Engineer: What is the target, and where is the site?

Analyst: It is a DUF1659 domain-containing protein from Vagococcus lutrae, possibly just one domain of it. The site spans a helix and neighbouring strands and loops.

Engineer: Here is the target sequence: MKEWISNQVELHFAVDGEEKMKKQTISNIIQNPAESDVLAYARLIERLVPEKMNLDSTVLVEKTRFTA

And the starting antibody Fv: VH: QVQLVQSGGEVKKPGASVKVSCKASGYTSDFNLISWVRQAPGQGLEWMGWINDMFDHANYEQKFQGRVTMTTDTSTGTAYMELRSLTSDDTAVYYCARLEVYPRGEDAMLAMAVWGQGTTVTVSS VL: DIQLTQSPDSLAVSLGERATINCKSSQSLLYEIANGDALAWYQQKPGQPPKLLIYWASDRASGVPDRFSGSGSGTDFTLTISSLQAEDVAVYYCQQDYTTPYTFGGGTKVDIK

The predicted pose of the binder on its target:
Amino acid sequence: MKEWISNQVELHFAVDGEEKMKKQTISNIIQNPAESDVLAYARLIERLVPEKMNLDSTVLVEKTRFTA
Amino acid sequence: QVQLVQSGGEVKKPGASVKVSCKASGYTSDFNLISWVRQAPGQGLEWMGWINDMFDHANYEQKFQGRVTMTTDTSTGTAYMELRSLTSDDTAVYYCARLEVYPRGEDAMLAMAVWGQGTTVTVSS
Amino acid sequence: DIQLTQSPDSLAVSLGERATINCKSSQSLLYEIANGDALAWYQQKPGQPPKLLIYWASDRASGVPDRFSGSGSGTDFTLTISSLQAEDVAVYYCQQDYTTPYTFGGGTKVDIK
């Protein structure tokens, strides 16, 4: 049996003056989100964070369960 | 539907502070952005700032920088705006508004889709 | 800071006639990737909080009647009420969402002639 469980979007920020990247997760993403909507949300959030944070990448994380 | 319910009206003396609450029904732990807007009697709308609970980050209009503090309590779904060192010029109705995201192409804008009922703050000696 | 200038300050229009409200921005509000302008219109009836009418300069918010339409691009924007109804008596504000501070226009009061 195949069962979709959840989607998340991870936003990965490079932070000026820091060596490690910061990750923020947006939960409760619908199944099969439109790529343009994911990119639009990421672009918006980049404008809302402190100026020292720069969006490096956006990652869609899908979780699906398989049972025999 | 999201609804915003604000705390009751207040009468303050010059030099005092006021803290207005804005409780959201349906408030989520994911991305929430609350603006505060005030309106003096017979005047237009004045944006005061916003708070982003995802990054615990607030942006204040220059006029209010140093006098205003905006916070959130995600456990209760409540946003707060505290304005200090009040003068009679601060007499106004204070609104909270939830910003909603409107995608278009690979970009988005914000707009104030849901407004609280307003809180009247009167500053008089 | 982006300044928004509305005109006229007030407007009296007969029932069923067209009302036209202008908003001019001190700089372009265009998001090129969206091919859209970050401008919103709000309606505020007496004793009520503002209500969102238009976003992206021309897109109607949910539940907003078809008689409300937004147009324009760059720096010049217009809200049109094609056939004024009694319930449309209000003050109308434009607002830019291009950059903070998210400034409002000064408002345009619409009354019935």
């Amino acid at each position: 049996m195949k069962e979709w469980i959840s989607n998340q979007v991870e936003l990965h920020f490079a932070v000026d003056g820091e060596e490690k990247m910061k990750k923020q997760t947006i939960s409760n993403i619908i199944q099969n989100p439109a790529e343009s909507d994911v990119l639009a949300y990421a672009r918006l959030i980049e404008r809302l964070v402190p100026e020292k944070m720069n969006l490096d990448s956006t990652v869609l994380v899908e979780k699906t369960r398989f049972t025999a | 539907q999201v609804q915003l319910v604000q705390s009751g009206g207040e009468v303050k003396k010059p030099g005092a502070s006021v803290k207005v609450s804005c409780k959201a029904s349906g408030y989520t732990s994911d991305f929430n952005l609350i603006s505060w807007v005030r309106q003096a009697p017979g005047q237009g709308l004045e944006w005061m700032g916003w708070i982003n609970d995802m990054f615990d980050h607030a942006n204040y209009e220059q006029k209010f920088q140093g006098r205003v503090t905006m916070t959130t309590d995600t456990s209760t779904g409540t946003a707060y705006m505290e304005l200090r060192s009040l003068t009679s010029d601060d007499t106004a109705v204070y609104y909270c508004a939830r910003l909603e995201v409107y995608p278009r192409g690979e970009d988005a804008m914000l707009a104030m889709a849901v407004w609280g009922q307003g809180t009247t703050v009167t500053v008089s000696s | 800071d982006i300044q928004l200038t509305q005109s006229p300050d007030s407007l009296a229009v007969s029932l069923g006639e067209r009302a036209t409200i202008n908003c001019k921005s001190s700089q372009s509000l265009l998001y090129e990737i969206a091919n859209g302008d970050a401008l919103a219109w709000y309606q505020q009836k007496p004793g009520q909080p503002p209500k969102l009418l238009i976003y992206w300069a021309s897109d109607r918010a949910s539940g907003v009647p078809d008689r409300f339409s937004g147009s324009g691009s760059g720096t010049d924007f217009t809200l049109t009420i094609s056939s004024l109804q009694a319930e449309d008596v209000a003050v109308y504000y434009c607002q830019q969402d291009y950059t903070t501070p998210y400034t409002f226009g000064g408002g345009t009061k619409v009354d019935i002639k």

Analyst: H: and L: mark the antibody's heavy and light chains, and unprefixed residues are the target's. Numbering is sequential along each chain. All structures and outcomes here are predictions, with no measured affinities behind them.

Engineer: What does H:E106Y do?

Analyst: It ranks level with the starting design, which remains the incumbent. Tyrosine keeps this CDR-H3 position against S36 and L39, although a backbone hydrogen bond to R43 goes, as does the L:I33 contact with R43. The glutamate's charge seems dispensable.

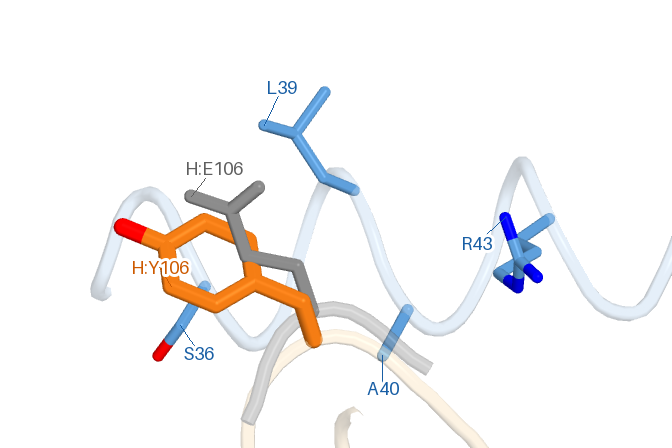
H:E106Y is shown with S36, L39, A40 and R43, with the old side chain gray, the new one orange and target residues blue. The close-ups each come from a single predicted structure, whose polar contacts are dashed; a bond that most other predictions lack is treated as absent in the text.

Engineer: And H:V101P with H:G105A?

Analyst: The pair ranks lower. In CDR-H3, H:V101 rests on Y41 and L44, while H:G105 grazes S36 and A40. The mutant cannot be placed reliably on the target. Both substitutions restrict the backbone and might distort the loop, but their effects are inseparable.

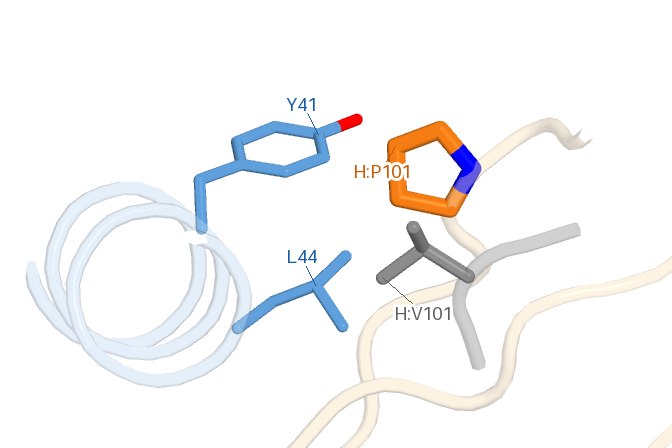
H:V101P is shown with Y41 and L44.

Engineer: What about H:N52F?

Analyst: It ranks far higher and becomes the incumbent. The CDR-H2 asparagine hardly reaches L48, whereas phenylalanine lies against both I45 and L48. Nearby, H:F55 trades Q24 for P50. Covering the helix's hydrophobic face with a large nonpolar ring probably explains the gain.

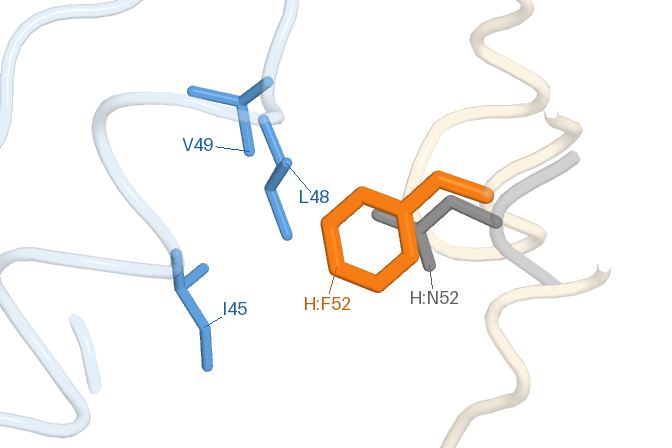
H:N52F is shown with I45, L48 and V49.

Engineer: How do H:T28I and L:D97T fare together?

Analyst: The calculation favors them, and both carry forward. Neither position, in CDR-H1 and CDR-L3 respectively, holds a lasting target contact before or after. Elsewhere, H:F31 gains contact with L48, H:M54 with F13 and H:F55 with K22. The effect may be indirect, and neither substitution can be credited alone.

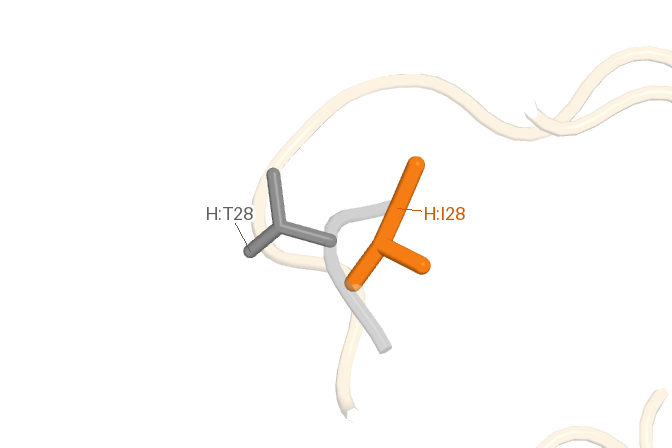
H:T28I is shown, with no target residue close enough to draw.

Engineer: What happens with H:D107V?

Analyst: It is predicted to impair binding severely. The CDR-H3 aspartate lies against R43 and forms a salt bridge with R47; valine merely brushes A40. H:A108 and L:Y31 also lose their contacts with R47, and H:L110 leaves L48. The acid appears to anchor its neighbours on this positively charged stretch.

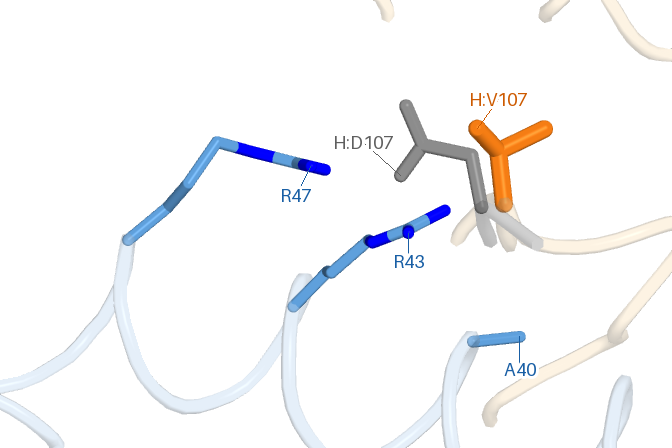
H:D107V is shown with A40, R43 and R47.

Engineer: Suppose we combine H:Y27W, H:F55L and L:I33M.

Analyst: That mutant is disfavored. H:F55, in CDR-H2, touches F13, K22, Q24, V49, P50 and M53, but leucine keeps only Q24, V49 and M53. H:M54 also loses L11 and F13. In CDR-H1, tryptophan gives up the tyrosine's faint contact with N28, while L:M33 still meets R43. Reduced hydrophobic coverage is a plausible cause, though no substitution is isolated.

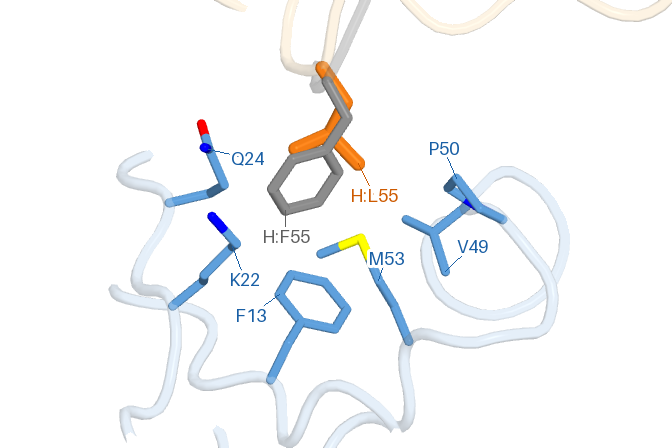
H:F55L is shown with F13, K22, Q24, V49, P50 and M53.

Engineer: What about H:F55E alone?

Analyst: It ranks far lower. Glutamate forms a salt bridge with K22 but abandons the ring's other partners, and H:F31 and H:L33 lose L48. The ion pair, even with new contacts from neighbouring residues, apparently cannot replace the nonpolar packing.

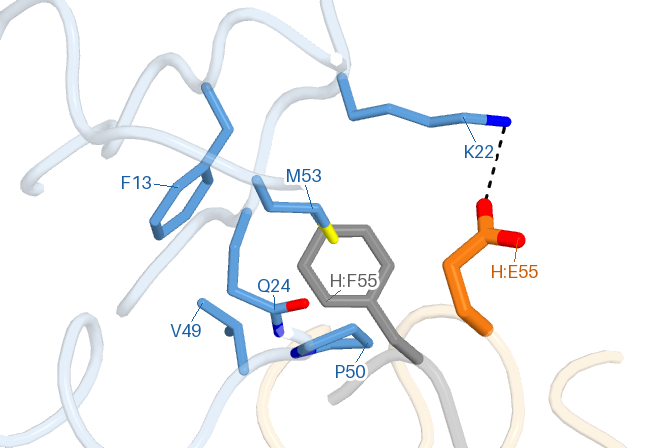
H:F55E is shown with F13, K22, Q24, V49, P50 and M53.

Engineer: And H:M54V, H:F55I and H:G105P together?

Analyst: The calculation strongly disfavors them. H:M54 reaches L11, F13, Q24 and I45; valine keeps only Q24, adding a backbone hydrogen bond to it. Isoleucine retains just V49 and M53, and H:P105 brushes only S36. H:D30 also loses I26 and a hydrogen bond to S27. The shorter, branched CDR-H2 side chains may underfill the site, though the proline could contribute.

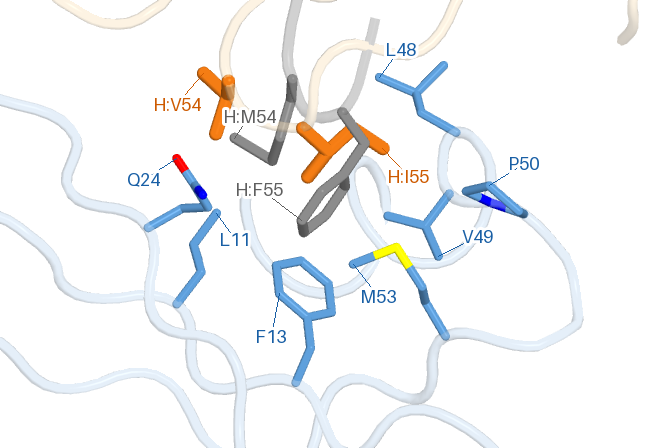
H:F55I and H:M54V are shown with L11, F13, Q24, L48, V49, P50 and M53.

Engineer: Does L:I33V matter?

Analyst: The ranking barely moves, so the incumbent stays. Either CDR-L1 side chain rests against R43, suggesting that isoleucine's extra carbon adds little.

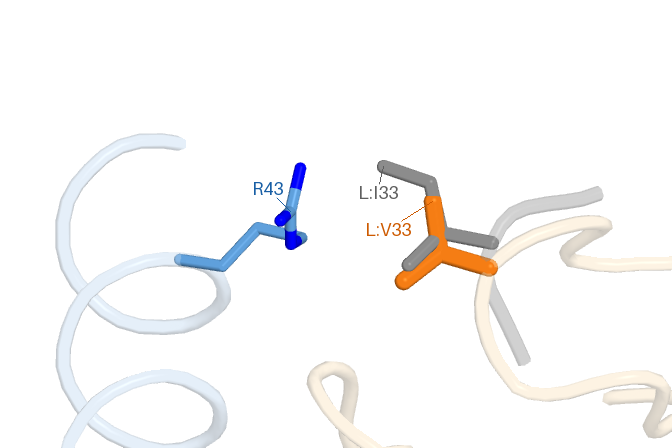
L:I33V is shown with R43.

Engineer: How about H:Y27Q with H:L110Y?

Analyst: This mutant ranks much lower and yields no dependable binding arrangement. In the incumbent, H:Y27 skims N28, and H:L110 in CDR-H3 sits against L44 and L48. A bulkier tyrosine may crowd those leucines, but the glutamine cannot be ruled out.

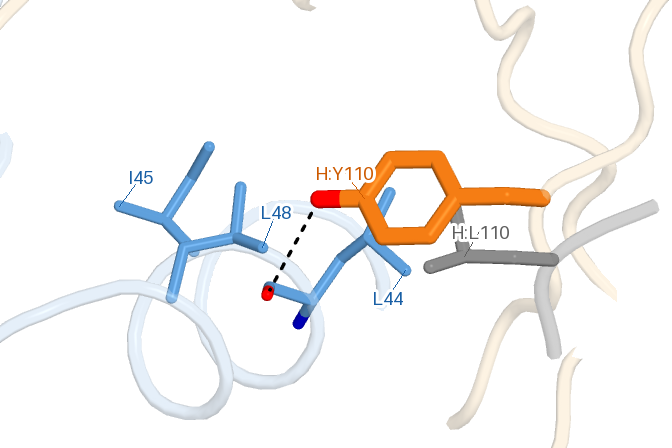
H:L110Y is shown with L44, I45 and L48.

Engineer: What does H:F55R give?

Analyst: Predicted binding is greatly impaired. Arginine keeps only K22, bringing two positive charges together, and H:M54 loses L11 and I45. Since glutamate also fares badly, losing the hydrophobic ring probably matters more than the sign of the charge.

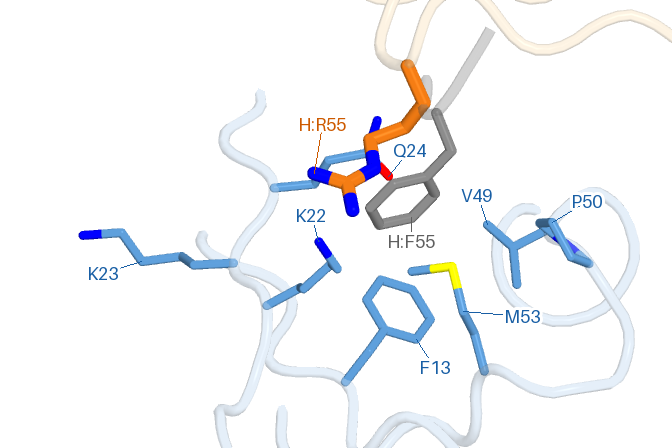
H:F55R is shown with F13, K22, K23, Q24, V49, P50 and M53.

Engineer: What about H:D30E, H:D107N and L:Y31N?

Analyst: Together they rank lower. In CDR-H1, glutamate preserves the hydrogen bonds to S27 while shifting from I26 to T25. H:N107 still meets R43, but a hydrogen bond replaces the salt bridge with R47, and L:N31 loses the tyrosine's contact with R47. A looser hold on that arginine would fit the valine result, although the cause is not isolated.

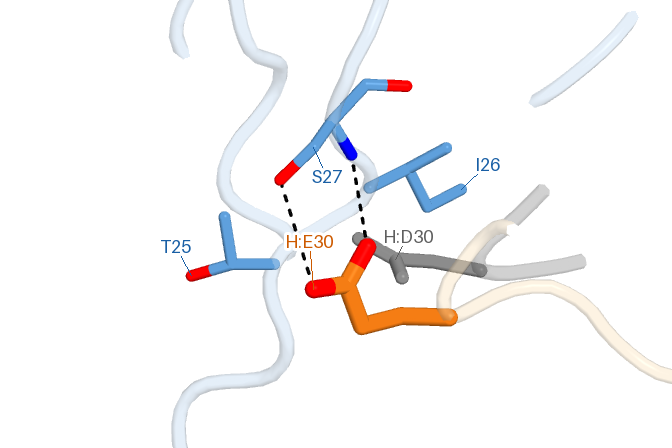
H:D30E is shown with T25, I26 and S27.

Engineer: And H:F55L with H:V101L and H:P103L?

Analyst: The combination is heavily disfavored. In CDR-H3, H:L101 keeps Y41 and L44, and H:L103 adds D37 to the proline's contact with Y41. However, H:L55 holds only V49 and M53, and H:M54 loses L11 and F13. Losing the ring is again a suspect, though the CDR-H3 substitutions may share responsibility.

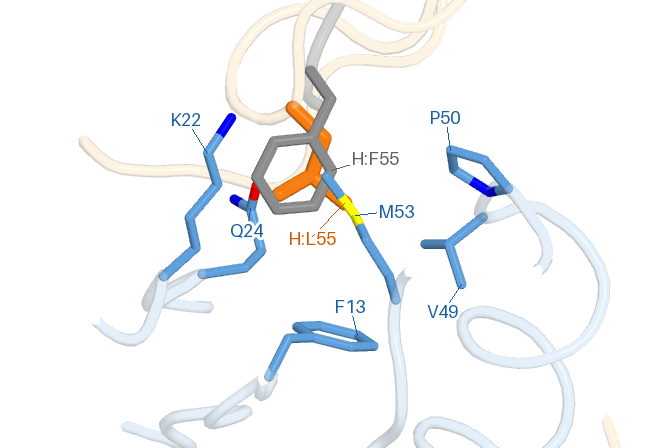
H:F55L is shown with F13, K22, Q24, V49, P50 and M53.

Engineer: How does L:Y31R compare?

Analyst: It ranks about the same and is not kept. Like tyrosine, arginine lies against R47, despite the like charges. Perhaps its long side chain supplies similar packing while nearby H:D107 offsets the repulsion.

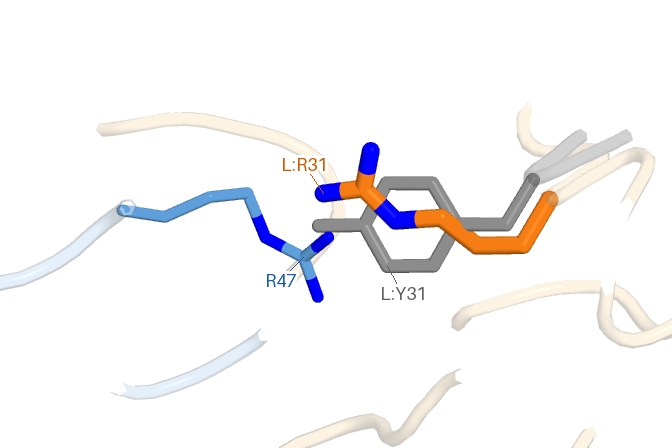
L:Y31R is shown with R47.

Engineer: What of H:D53N, L:A38P and L:T99S?

Analyst: They are predicted to improve binding, making this mutant the incumbent. These positions, in CDR-H2, CDR-L1 and CDR-L3 respectively, have no persistent target contact before or after. H:M54 exchanges F13 for I26, but the contacts do not explain the gain.

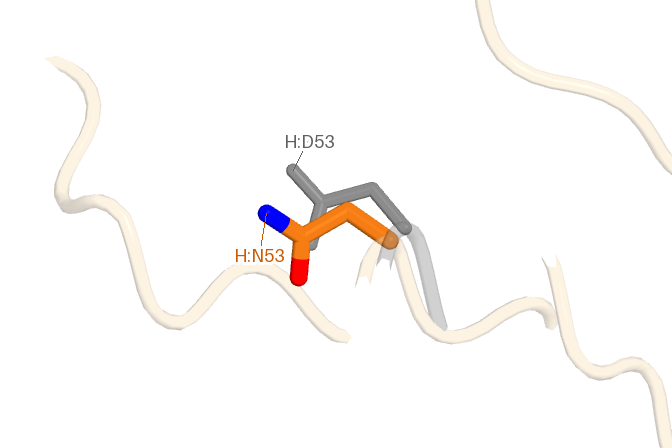
H:D53N is shown, with no target residue close enough to draw.

Engineer: Which design is best overall?

Analyst: That one, carrying H:T28I, H:N52F, H:D53N, L:A38P, L:D97T and L:T99S. It ranks far above the start, with a confidently predicted interface. Its sequence is: VH: QVQLVQSGGEVKKPGASVKVSCKASGYISDFNLISWVRQAPGQGLEWMGWIFNMFDHANYEQKFQGRVTMTTDTSTGTAYMELRSLTSDDTAVYYCARLEVYPRGEDAMLAMAVWGQGTTVTVSS VL: DIQLTQSPDSLAVSLGERATINCKSSQSLLYEIANGDPLAWYQQKPGQPPKLLIYWASDRASGVPDRFSGSGSGTDFTLTISSLQAEDVAVYYCQQTYSTPYTFGGGTKVDIK

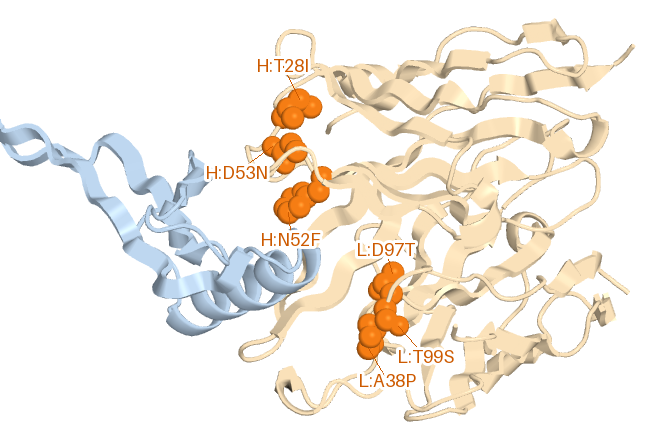
The final complex is shown with the target pale blue, the binder pale orange and side chains that differ from the start as orange spheres.

Engineer: So what does this target want from a binder?

Analyst: The predictions favor broad hydrophobic coverage beside a charged anchor. Phenylalanine suits H:52, against I45, L48 and V49, and H:55, across F13, V49, P50 and M53. An aspartate at H:107 pairs with R47. Around them, H:F31, H:M54, H:V101 and H:L110 supply nonpolar packing and H:D30 hydrogen-bonds to S27, though none is tested alone. H:106, L:31 and L:33 tolerate the single substitutions tried.

The calculation argues against either charge at H:55 and against removing the acid at H:107. Smaller aliphatic residues at H:54 or H:55, tyrosine at H:110 and proline at H:101 or H:105 also warrant caution, although they appear only in disfavored combinations.